The starting design is an antibody Fv set against a mostly helical, highly charged face of its target, an RsbT co-antagonist rsbRD N-terminal domain-containing protein from Balneolaceae (possibly just one domain of it). Nothing here is measured: the structures are computed, and each change in binding reflects how a structure prediction model rates that variant's interface.

Target sequence: MNLNNLLRSDRQEIIDWASESLARCPLKHYRESDPEENKERLSRLFDLAESCIHTKNLIPMMEYSKKIGEERYRQHFDLEEVHVAFNVLEEAIWTKITEKVEPKYYPQAFGMVSTVLGFGKETLAVTYVSLSSQKGKMKSLNLSGMFQSS

Starting design: VH: EVQLVESGAEVKKPGASVKVSCKASGYTFTKEKIHWVRQAPGQRLEWMGWIRPKSGNTKYSQKFQDRVTITRDTSASTAYMELSSLRSEDTAIYYCAREIKIPNSKLKAFFSIVLEYWGQGTLVTVSS VL: QSALTQPASVSGSPGQSITISCTGTSSDVEGISYVSWFQQHPGKAPKLMLYDDSKRPSGVSSRFSGSKSGNTASLTISGLQAEDEADYYCSSYTSTDRWVFGGGTKLTVL

Predicted structure:
Amino acid sequence: MNLNNLLRSDRQEIIDWASESLARCPLKHYRESDPEENKERLSRLFDLAESCIHTKNLIPMMEYSKKIGEERYRQHFDLEEVHVAFNVLEEAIWTKITEKVEPKYYPQAFGMVSTVLGFGKETLAVTYVSLSSQKGKMKSLNLSGMFQSS
Amino acid sequence: EVQLVESGAEVKKPGASVKVSCKASGYTFTKEKIHWVRQAPGQRLEWMGWIRPKSGNTKYSQKFQDRVTITRDTSASTAYMELSSLRSEDTAIYYCAREIKIPNSKLKAFFSIVLEYWGQGTLVTVSS
Amino acid sequence: QSALTQPASVSGSPGQSITISCTGTSSDVEGISYVSWFQQHPGKAPKLMLYDDSKRPSGVSSRFSGSKSGNTASLTISGLQAEDEADYYCSSYTSTDRWVFGGGTKLTVL
């Protein structure tokens, strides 16, 4: 099974697994939040990540991660709390890759997932640094080379 | 077409309880949270809590958590708010409101949460 | 404590523009995130005028606009009309799934 087919066929299982992992998170905001709202947000992050993988386009992940980073910063989330949502989703996807993707395709499958969700986490970190400093200009990233294509 | 219709005004004595109903129509009742918000005469809007109709899960304002119970009947598409141990300062208009999610037009993974649809309000008067 | 602070009242003449501010005031609770604005006429339920700081629901006049700078959100009403005389509330939805409302601002139209 290839990565794109896996993400389509196992979408709900991946989201349910990630949501259960997030519900066990002891950090303040997740301990006190509505699990169904968190699951809705994980579902939207999953669909965004799948779209970025399919299109090989990171710009929507950058825009989402900046916008959610600004929101969470104002809500006094520590950066590690915001990263947890990305991490539980990535772990759930990796678990399904190990179960259903042939091992010869692991580098491509893991690599693509890590690039997309890792870029999201990087953008969150840049956003937090920019907001906390209120100095200097936000650095533009050239996103056209993030995927290995000409 | 979305409507939230609340029960009629109530007059209660101190120490009693009141139960206000909110009947929803024009949408799938189990899909979104129902919130309760009150407003004493000349006072600010005050959030009391919500219920997720599908699961029955609730969250309450710390101020009201010892006295408020929010429930629903999914077969009747109706939410309820019960406030116990009434005091004169509980005299207020009690609103139900439906939460909706509005996707961002440019970035559909992001959404806003708003209270767009409100009941007409139920006046509860607590007097001895 | 979570608080959104608004001026108690503002006034203006027909045709003028007015601005109502909303500032987060608690240091240990969420500051202003994305803000909604409600209009409330006497005896009526609140009506959503703006969400997401500046977006208008369908049917709300373009005379109503919003902005945010730092920890302060603003509602601006241009071309002030008598029907704009009402109470105005800012609000925010918190990360722990609660609503917080400002104290309200009474707008008087001369």
């Amino acid at each position: 099974m290839n990565l794109n087919n896996l993400l389509r066929s196992d979408r709900q299982e991946i989201i349910d697994w990630a949501s259960e992992s997030l519900a066990r998170c002891p950090l303040k905001h997740y301990r006190e939040s509505d699990p169904e709202e968190n699951k809705e947000r994980l579902s939207r992050l999953f669909d965004l990540a799948e779209s970025c993988i399919h299109t090989k386009n990171l710009i929507p992940m950058m825009e989402y991660s900046k916008k959610i980073g600004e929101e969470r910063y104002r809500q006094h989330f520590d950066l590690e709390e915001v990263h947890v949502a990305f991490n539980v989703l990535e772990e759930a996807i990796w678990t399904k890759i190990t179960e259903k993707v042939e091992p010869k395709y692991y580098p491509q499958a893991f690599g693509m997932v890590s690039t997309v969700l890792g870029f999201g986490k990087e953008t969150l970190a840049v956003t937090y640094v920019s907001l906390s400093s209120q100095k200097g200009k936000m650095k533009s990233l050239n996103l056209s080379g993030m995927f290995q294509s000409s | 077409e979305v409507q939230l219709v609340e029960s009629g005004a109530e007059v209660k004595k101190p120490g009693a309880s009141v139960k206000v109903s909110c009947k929803a129509s024009g949408y799938t009742f189990t899909k979104e949270k129902i919130h309760w918000v009150r407003q004493a005469p000349g006072q600010r809007l005050e959030w009391m809590g919500w219920i997720r109709p599908k699961s029955g899960n609730t969250k309450y304002s710390q101020k009201f958590q010892d006295r408020v119970t929010i429930t629903r009947d999914t077969s009747a598409s109706t939410a309820y708010m019960e406030l116990s141990s009434l005091r004169s300062e509980d005299t207020a208009i009690y609103y139900c409101a439906r939460e909706i999610k509005i996707p961002n037009s440019k970035l559909k993974a992001f959404f806003s949460i708003v209270l767009e649809y409100w009941g007409q309000g139920t006046l509860v008067t607590v007097s001895s | 404590q979570s608080a959104l602070t608004q001026p108690a009242s503002v006034s203006g003449s027909p045709g003028q523009s007015i601005t109502i501010s909303c500032t987060g005031t608690s240091s240990d609770v969420e500051g202003i995130s994305y803000v909604s604005w409600f209009q409330q006429h006497p005896g009526k339920a609140p009506k959503l005028m703006l969400y997401d700081d500046s977006k208008r629901p369908s049917g709300v006049s373009s005379r109503f606009s919003g902005s945010k700078s730092g920890n302060t959100a603003s509602l601006t009403i241009s071309g002030l009309q008598a029907e704009d005389e009402a109470d105005y509330y800012c609000s925010s939805y918190t990360s722990t799934d609660r609503w917080v409302f400002g104290g309200g601002t009474k707008l008087t139209v001369l």

Numbering runs sequentially along each chain and follows no antibody scheme. In CDR-H3, heavy-chain L107, A109, F110 and F111 lie along target helices, around R44, L48, E63, Y64 and I68. Heavy-chain K33, R52 and K101 form salt bridges in the target's acidic patch at D34 and E37. The light chain's CDR-L1 meets target E71 and R74 through H76, while CDR-L3 reaches E32, D34, Q75 and F77. Each mutant is built on and compared with the best design so far, the incumbent.

## Mutant 1

What happens with heavy-chain I102P and K108L, both in CDR-H3? The pair is predicted to be severely damaging, and the model cannot place the antibody reliably. I102 has no consistent contact, while K108 hydrogen-bonds to target R44 through its backbone, which leucine could also do. Proline restricts the backbone and may distort the loop, though the two effects are not separated.

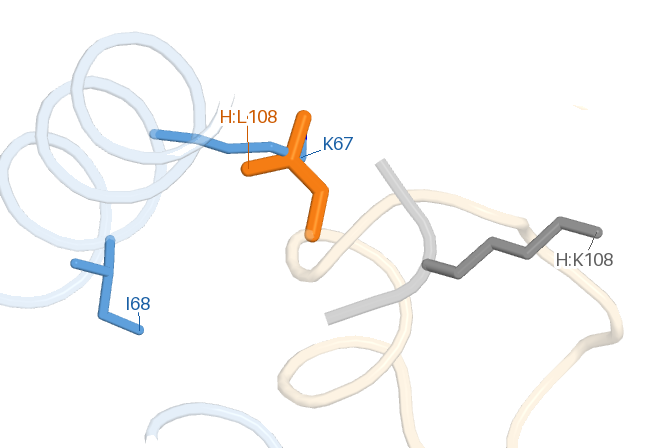
Heavy-chain K108L laid onto the earlier pose near target K67 and I68, with the old side chain gray, the new one orange and target residues blue. Each close-up shows one of several predicted models, with close polar atoms joined by dashes; the text goes by what most predictions agree on, which may be fewer bonds.

## Mutant 2

How does heavy-chain L107S in CDR-H3 fare alongside light-chain E30Y in CDR-L1? The modelled interface deteriorates sharply, with no trustworthy pose. In the incumbent, L107 rests against target E63 and E30 against Q75. Serine gives up nonpolar surface and tyrosine adds bulk, so either could be responsible.

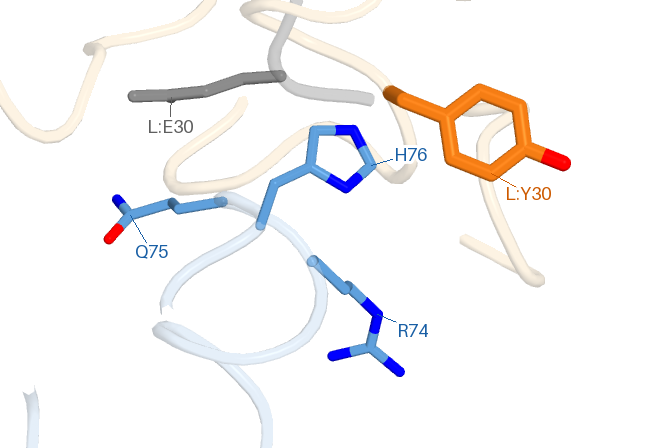
Light-chain E30Y laid onto the earlier pose, with target R74, Q75 and H76.

## Mutant 3

What do heavy-chain K101E and I113D do to CDR-H3? This mutant is predicted to bind far worse, and its placement is uncertain. K101 forms a salt bridge with target E37 and lies against E40, while I113 grazes E37 and R41. Both substitutions bring negative charge toward acidic residues, making repulsion a plausible cause.

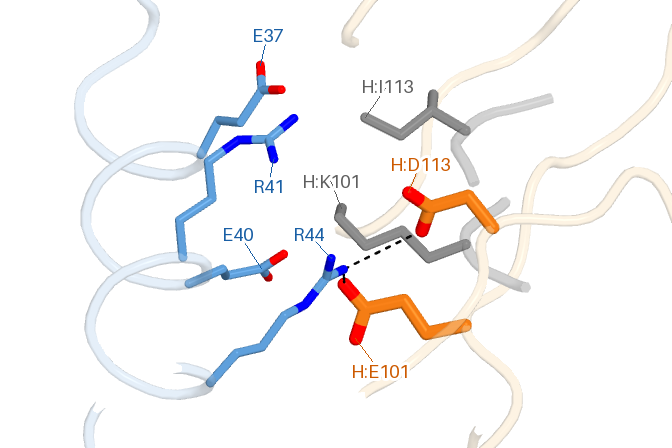
Heavy-chain K101E and I113D with target E37, E40, R41 and R44.

## Mutant 4

What follows from light-chain Y93K in CDR-L3? It is predicted to be advantageous and becomes the incumbent. The tyrosine only brushes target Q75, whereas the lysine forms a salt bridge with E37 and a backbone hydrogen bond to Q75. That pairing seems to outweigh its closeness to the positive target R41. Heavy-chain R52 and K101 lose their own bridges to E37, but CDR-L1 adds hydrogen bonds to target E71 and R74, so the gain may involve a wider resettling.

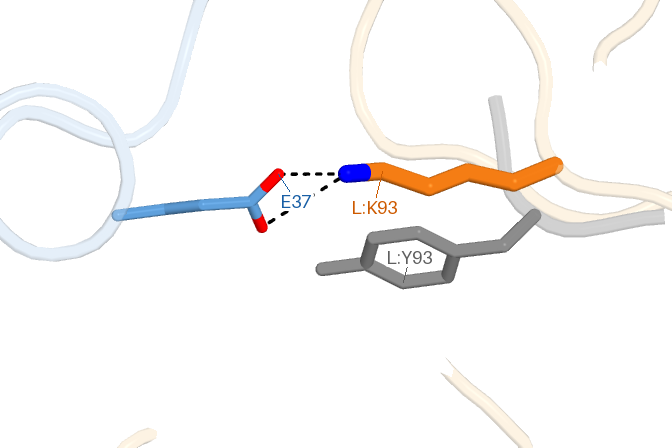
Light-chain Y93K with target E37.

## Mutant 5

What is the effect of heavy-chain A109I in CDR-H3? The modelled interaction gets much weaker, and no dependable pose emerges. The alanine nestles among target R44, L48 and Y64. Isoleucine is also nonpolar, so its larger, branched shape is the likely problem in a space that suits a methyl group.

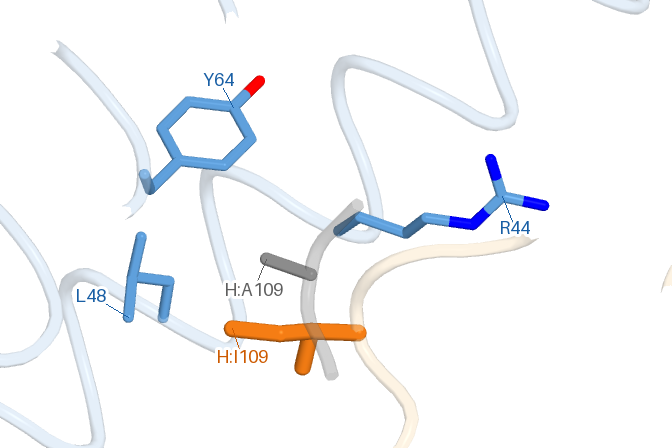
Heavy-chain A109I with target R44, L48 and Y64.

## Mutant 6

How do heavy-chain R52K in CDR-H2 and light-chain G31M in CDR-L1 combine? They are predicted to be highly damaging, leaving the binding arrangement unresolved. R52 pairs with target D34 and leans on E36, and G31 skims R74, Q75 and H76. Lysine keeps the charge, while methionine adds a side chain where the loop runs close to the target. Crowding or backbone strain there is a reasonable but unconfirmed suspect.

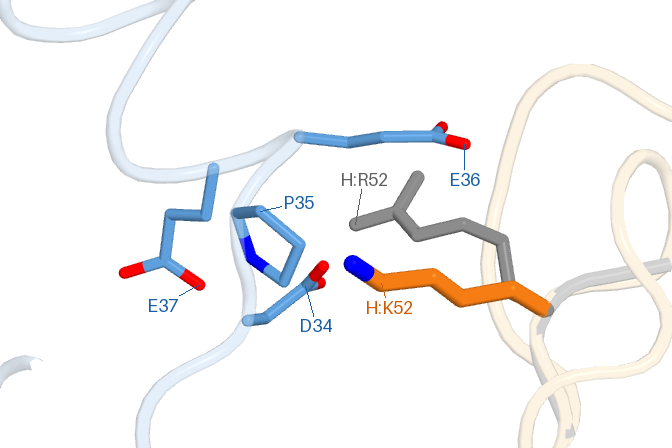
Heavy-chain R52K laid onto the earlier pose, with target D34, P35, E36 and E37.

## Mutant 7

What comes of heavy-chain F110W in CDR-H3 with light-chain W99L in CDR-L3? The mutant is predicted to bind much worse, and the model is unsure where it sits. F110 fits against target Y64, K67, I68 and E71, and tryptophan enlarges that ring. W99 has no regular target contact, but it lies where the antibody's chains typically meet, so shrinking it may remove support for the loops.

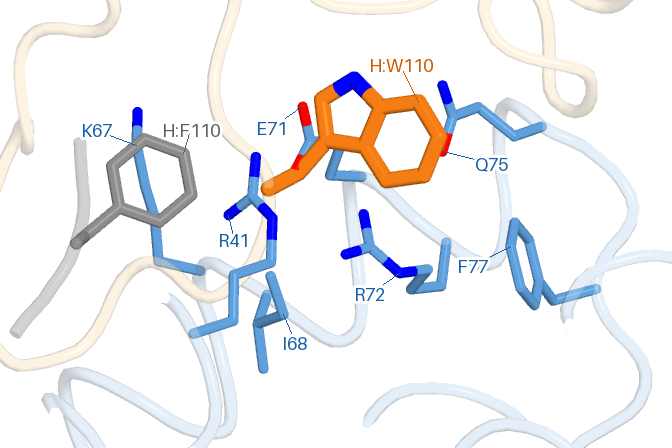
Heavy-chain F110W laid onto the earlier pose, with target R41, K67, I68, E71, R72, Q75 and F77.

## Mutant 8

What about heavy-chain K59Y in CDR-H2 and A109D in CDR-H3? The modelled interface deteriorates badly, yielding no credible pose. Lost with K59 is the amine that can hydrogen-bond to the backbone of target E32. Aspartate could in principle pair with target R44, but it also puts charge and extra bulk beside L48 and Y64. This fits a tight site at heavy-chain 109, although K59Y may contribute.

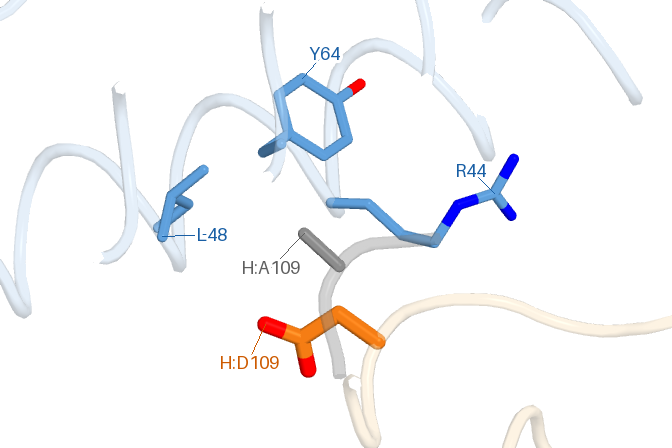
Heavy-chain A109D with target R44, L48 and Y64.

## Mutant 9

How does heavy-chain L107N fare in CDR-H3? It is predicted to be very damaging. Leucine lies against target E63 and K67, while asparagine instead hydrogen-bonds to the backbone of P60. Heavy-chain F110 also loses target I68 and E71, and F111 loses E40, although R52 and K101 regain their bridges to E37. A nonpolar side chain here apparently helps seat the neighboring rings.

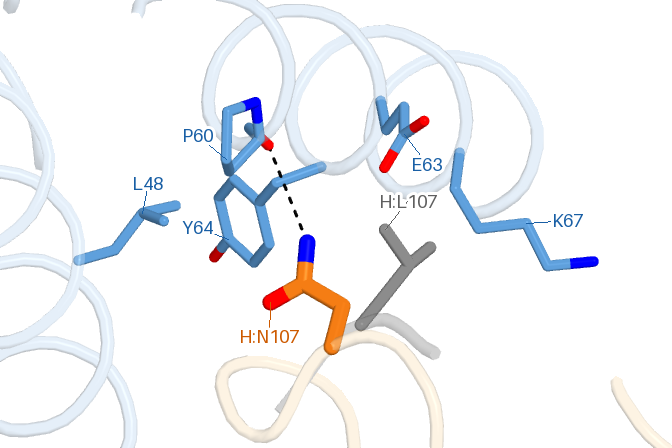
Heavy-chain L107N with target L48, P60, E63, Y64 and K67.

## Mutant 10

What if heavy-chain L107N comes with light-chain T96P in CDR-L3? Again the modelled interaction is far weaker than the incumbent's. Proline touches target F77 where threonine touches E32. The asparagine still turns to target P60, and heavy-chain F110 and F111 lose the same contacts, so proline does not repair the loss seen with L107N alone.

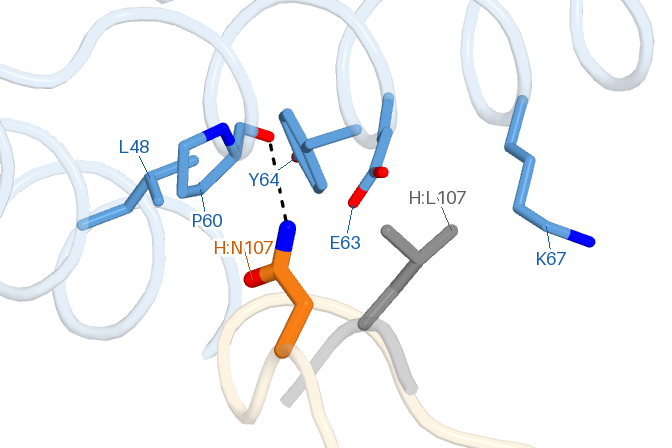
Heavy-chain L107N with target L48, P60, E63, Y64 and K67.

## Mutant 11

What do light-chain S33G and Y34F do in CDR-L1? The modelled interface improves, and the incumbent takes on both. Serine's hydrogen bond to target E71 gives way to one between the glycine backbone and R74. Phenylalanine drops tyrosine's hydrogen bonds to target K67 and E70 but keeps the ring against K67, E70, E71 and R74. Those hydroxyl bonds appear dispensable, perhaps because water serves such charged sites equally well. Neither substitution can take sole credit.

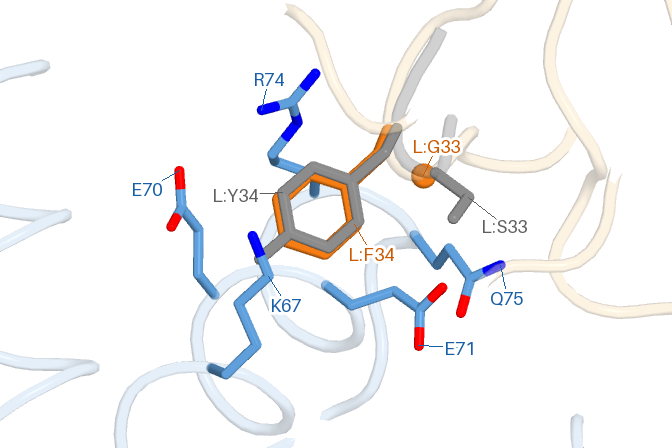
Light-chain Y34F and S33G with target K67, E70, E71, R74 and Q75.

## Mutant 12

How does heavy-chain L107I in CDR-H3 do with light-chain V29T in CDR-L1? This mutant is predicted to bind better and becomes the incumbent. Isoleucine keeps target E63 and K67 and adds Y64, while threonine grazes K28 instead of H76. Heavy-chain K108 trades its backbone bond to target R44 for contact with L48 and a hydrogen bond to S51, and heavy-chain R52 regains target E37. A closer nonpolar fit is plausible, though V29T may share in the gain.

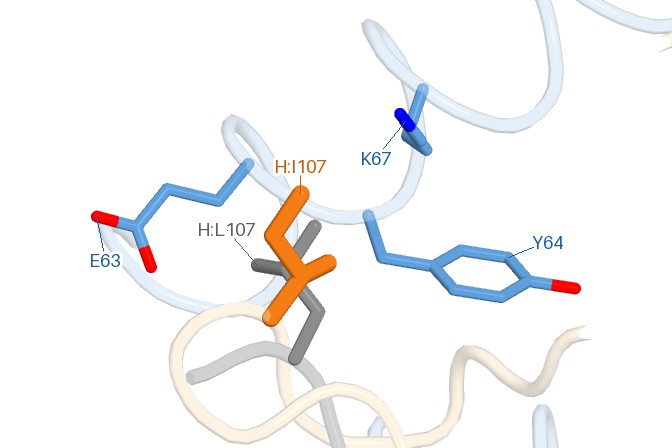
Heavy-chain L107I with target E63, Y64 and K67.

## Mutant 13

What does light-chain I32Y change in CDR-L1? It is predicted to be tolerated without benefit, so the incumbent stays. Both residues hydrogen-bond backbone to backbone with target R74, which probably explains why the side chain matters little.

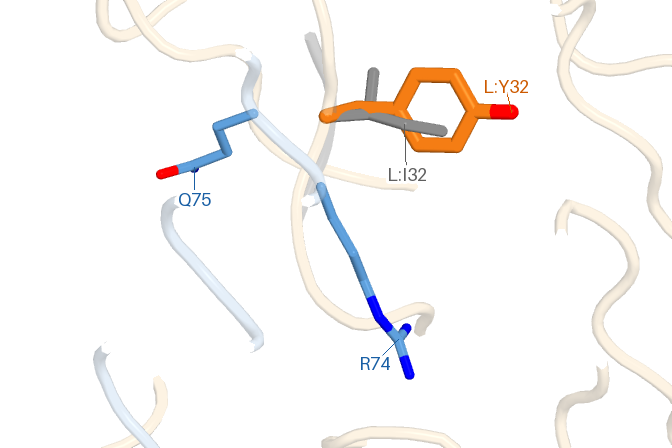
Light-chain I32Y with target R74 and Q75.

## Mutant 14

What happens with heavy-chain K101S and I107V in CDR-H3? The modelled interaction is about as strong as before, and neither is kept. Valine preserves the contacts with target E63, Y64 and K67. Serine gives up salt bridges to target E37 and E40 and merely brushes R44. The lysine thus looks dispensable here, suggesting that mutant 3 suffers more from added acids than from a lost bridge.

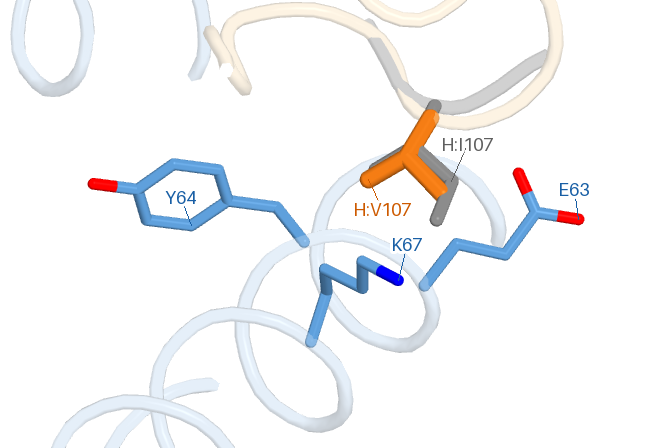
Heavy-chain I107V with target E63, Y64 and K67.

## Mutant 15

How does heavy-chain R52Q in CDR-H2 combine with heavy-chain F110W? The pair is predicted to be roughly neutral and is not adopted. Glutamine replaces salt bridges to target D34 and E37 with a hydrogen bond to D34, while heavy-chain K54 and K59 gain bridges to target E36 and E32. Tryptophan keeps target K67, I68 and E71 and adds R41 and Y64. This turns suspicion toward the light-chain substitutions in mutants 6 and 7, although the background has since changed.

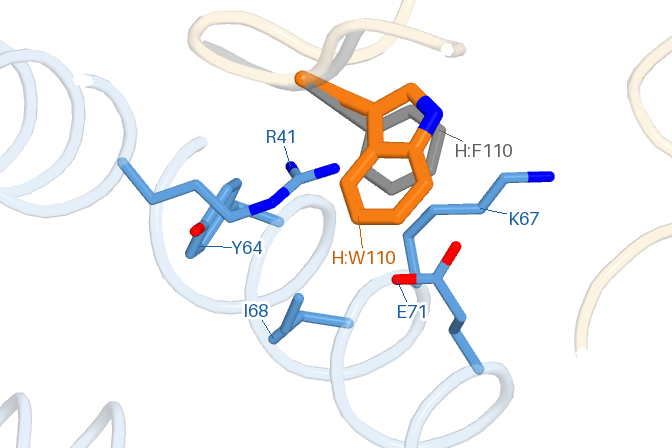
Heavy-chain F110W with target R41, Y64, K67, I68 and E71.

## Mutant 16

What follows from heavy-chain F110Y with light-chain F34G? The modelled interface holds about level, leaving the incumbent in place. Tyrosine keeps the phenylalanine's contacts and adds target Y64 and a hydrogen bond to E71. Glycine loses the ring that covers target K67, E70, E71 and R74, retaining only a slight touch on R74. A gain may offset a loss, or both may be minor.

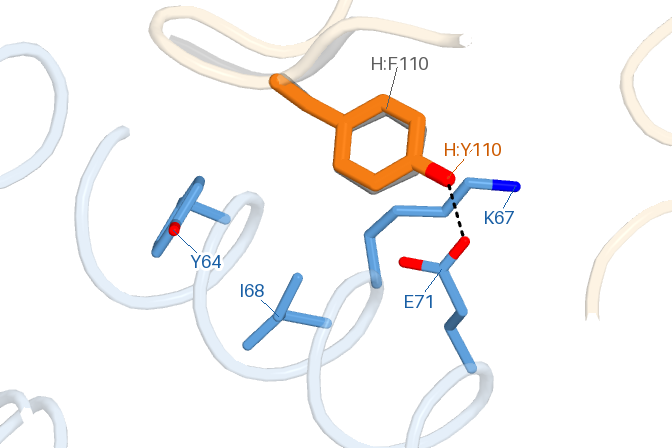
Heavy-chain F110Y with target Y64, K67, I68 and E71.

## Mutant 17

What do heavy-chain K108L and I113Y do in CDR-H3? They are predicted to be tolerated, with no clear gain, and are not kept. Leucine retains target L48 and exchanges the S51 hydrogen bond for contact with P60. Where isoleucine skims target E37 and R41, tyrosine hydrogen-bonds to E37 and R44. Since K108L is acceptable in this setting, I102P is the likelier cause of mutant 1's result.

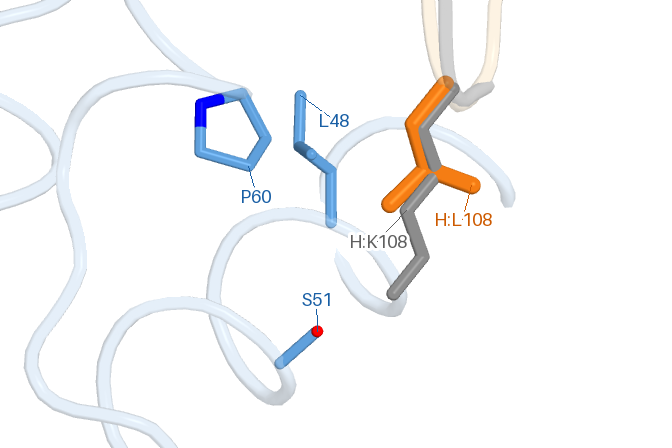
Heavy-chain K108L with target L48, S51 and P60.

## What the target wants

The overall best is mutant 12, carrying heavy-chain L107I and light-chain V29T, S33G, Y34F and Y93K. It has a confidently modelled interface and is predicted to bind far better than the start.

Final design: VH: EVQLVESGAEVKKPGASVKVSCKASGYTFTKEKIHWVRQAPGQRLEWMGWIRPKSGNTKYSQKFQDRVTITRDTSASTAYMELSSLRSEDTAIYYCAREIKIPNSKIKAFFSIVLEYWGQGTLVTVSS VL: QSALTQPASVSGSPGQSITISCTGTSSDTEGIGFVSWFQQHPGKAPKLMLYDDSKRPSGVSSRFSGSKSGNTASLTISGLQAEDEADYYCSSKTSTDRWVFGGGTKLTVL

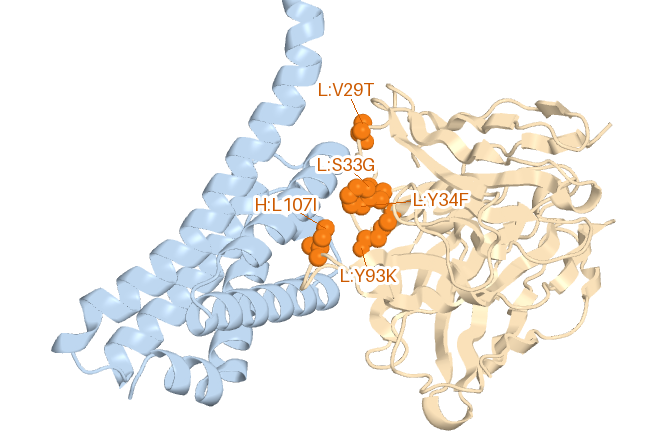
The whole final complex, with the target pale blue, the binder pale orange and side chains that differ from the start as orange spheres.

The predictions favor a nonpolar CDR-H3 anchor on the target's helices. Heavy-chain 107 suits an aliphatic residue against target E63, Y64 and K67. Heavy-chain 109 suits tiny alanine among target R44, L48 and Y64. Heavy-chain 110 accepts different aromatic rings beside target I68 and E71.

Around target D34, E37 and E40, they favor positive or neutral partners. Lysine at light-chain 93 is the only substitution with a predicted gain on its own, while heavy-chain 52 and 101 can each lose their charge in the combinations tried. Near target R74 and Q75, they favor CDR-L1 backbone hydrogen bonds, with glycines at light-chain 31 and 33 and phenylalanine at 34, though that ring is not indispensable.

The clearest things to avoid are bulk at heavy-chain 109 and a small polar residue at 107. Evidence from paired substitutions also cautions against acids facing target E37, charge at heavy-chain 109, proline at heavy-chain 102, a large residue at light-chain 31 and shrinking light-chain W99.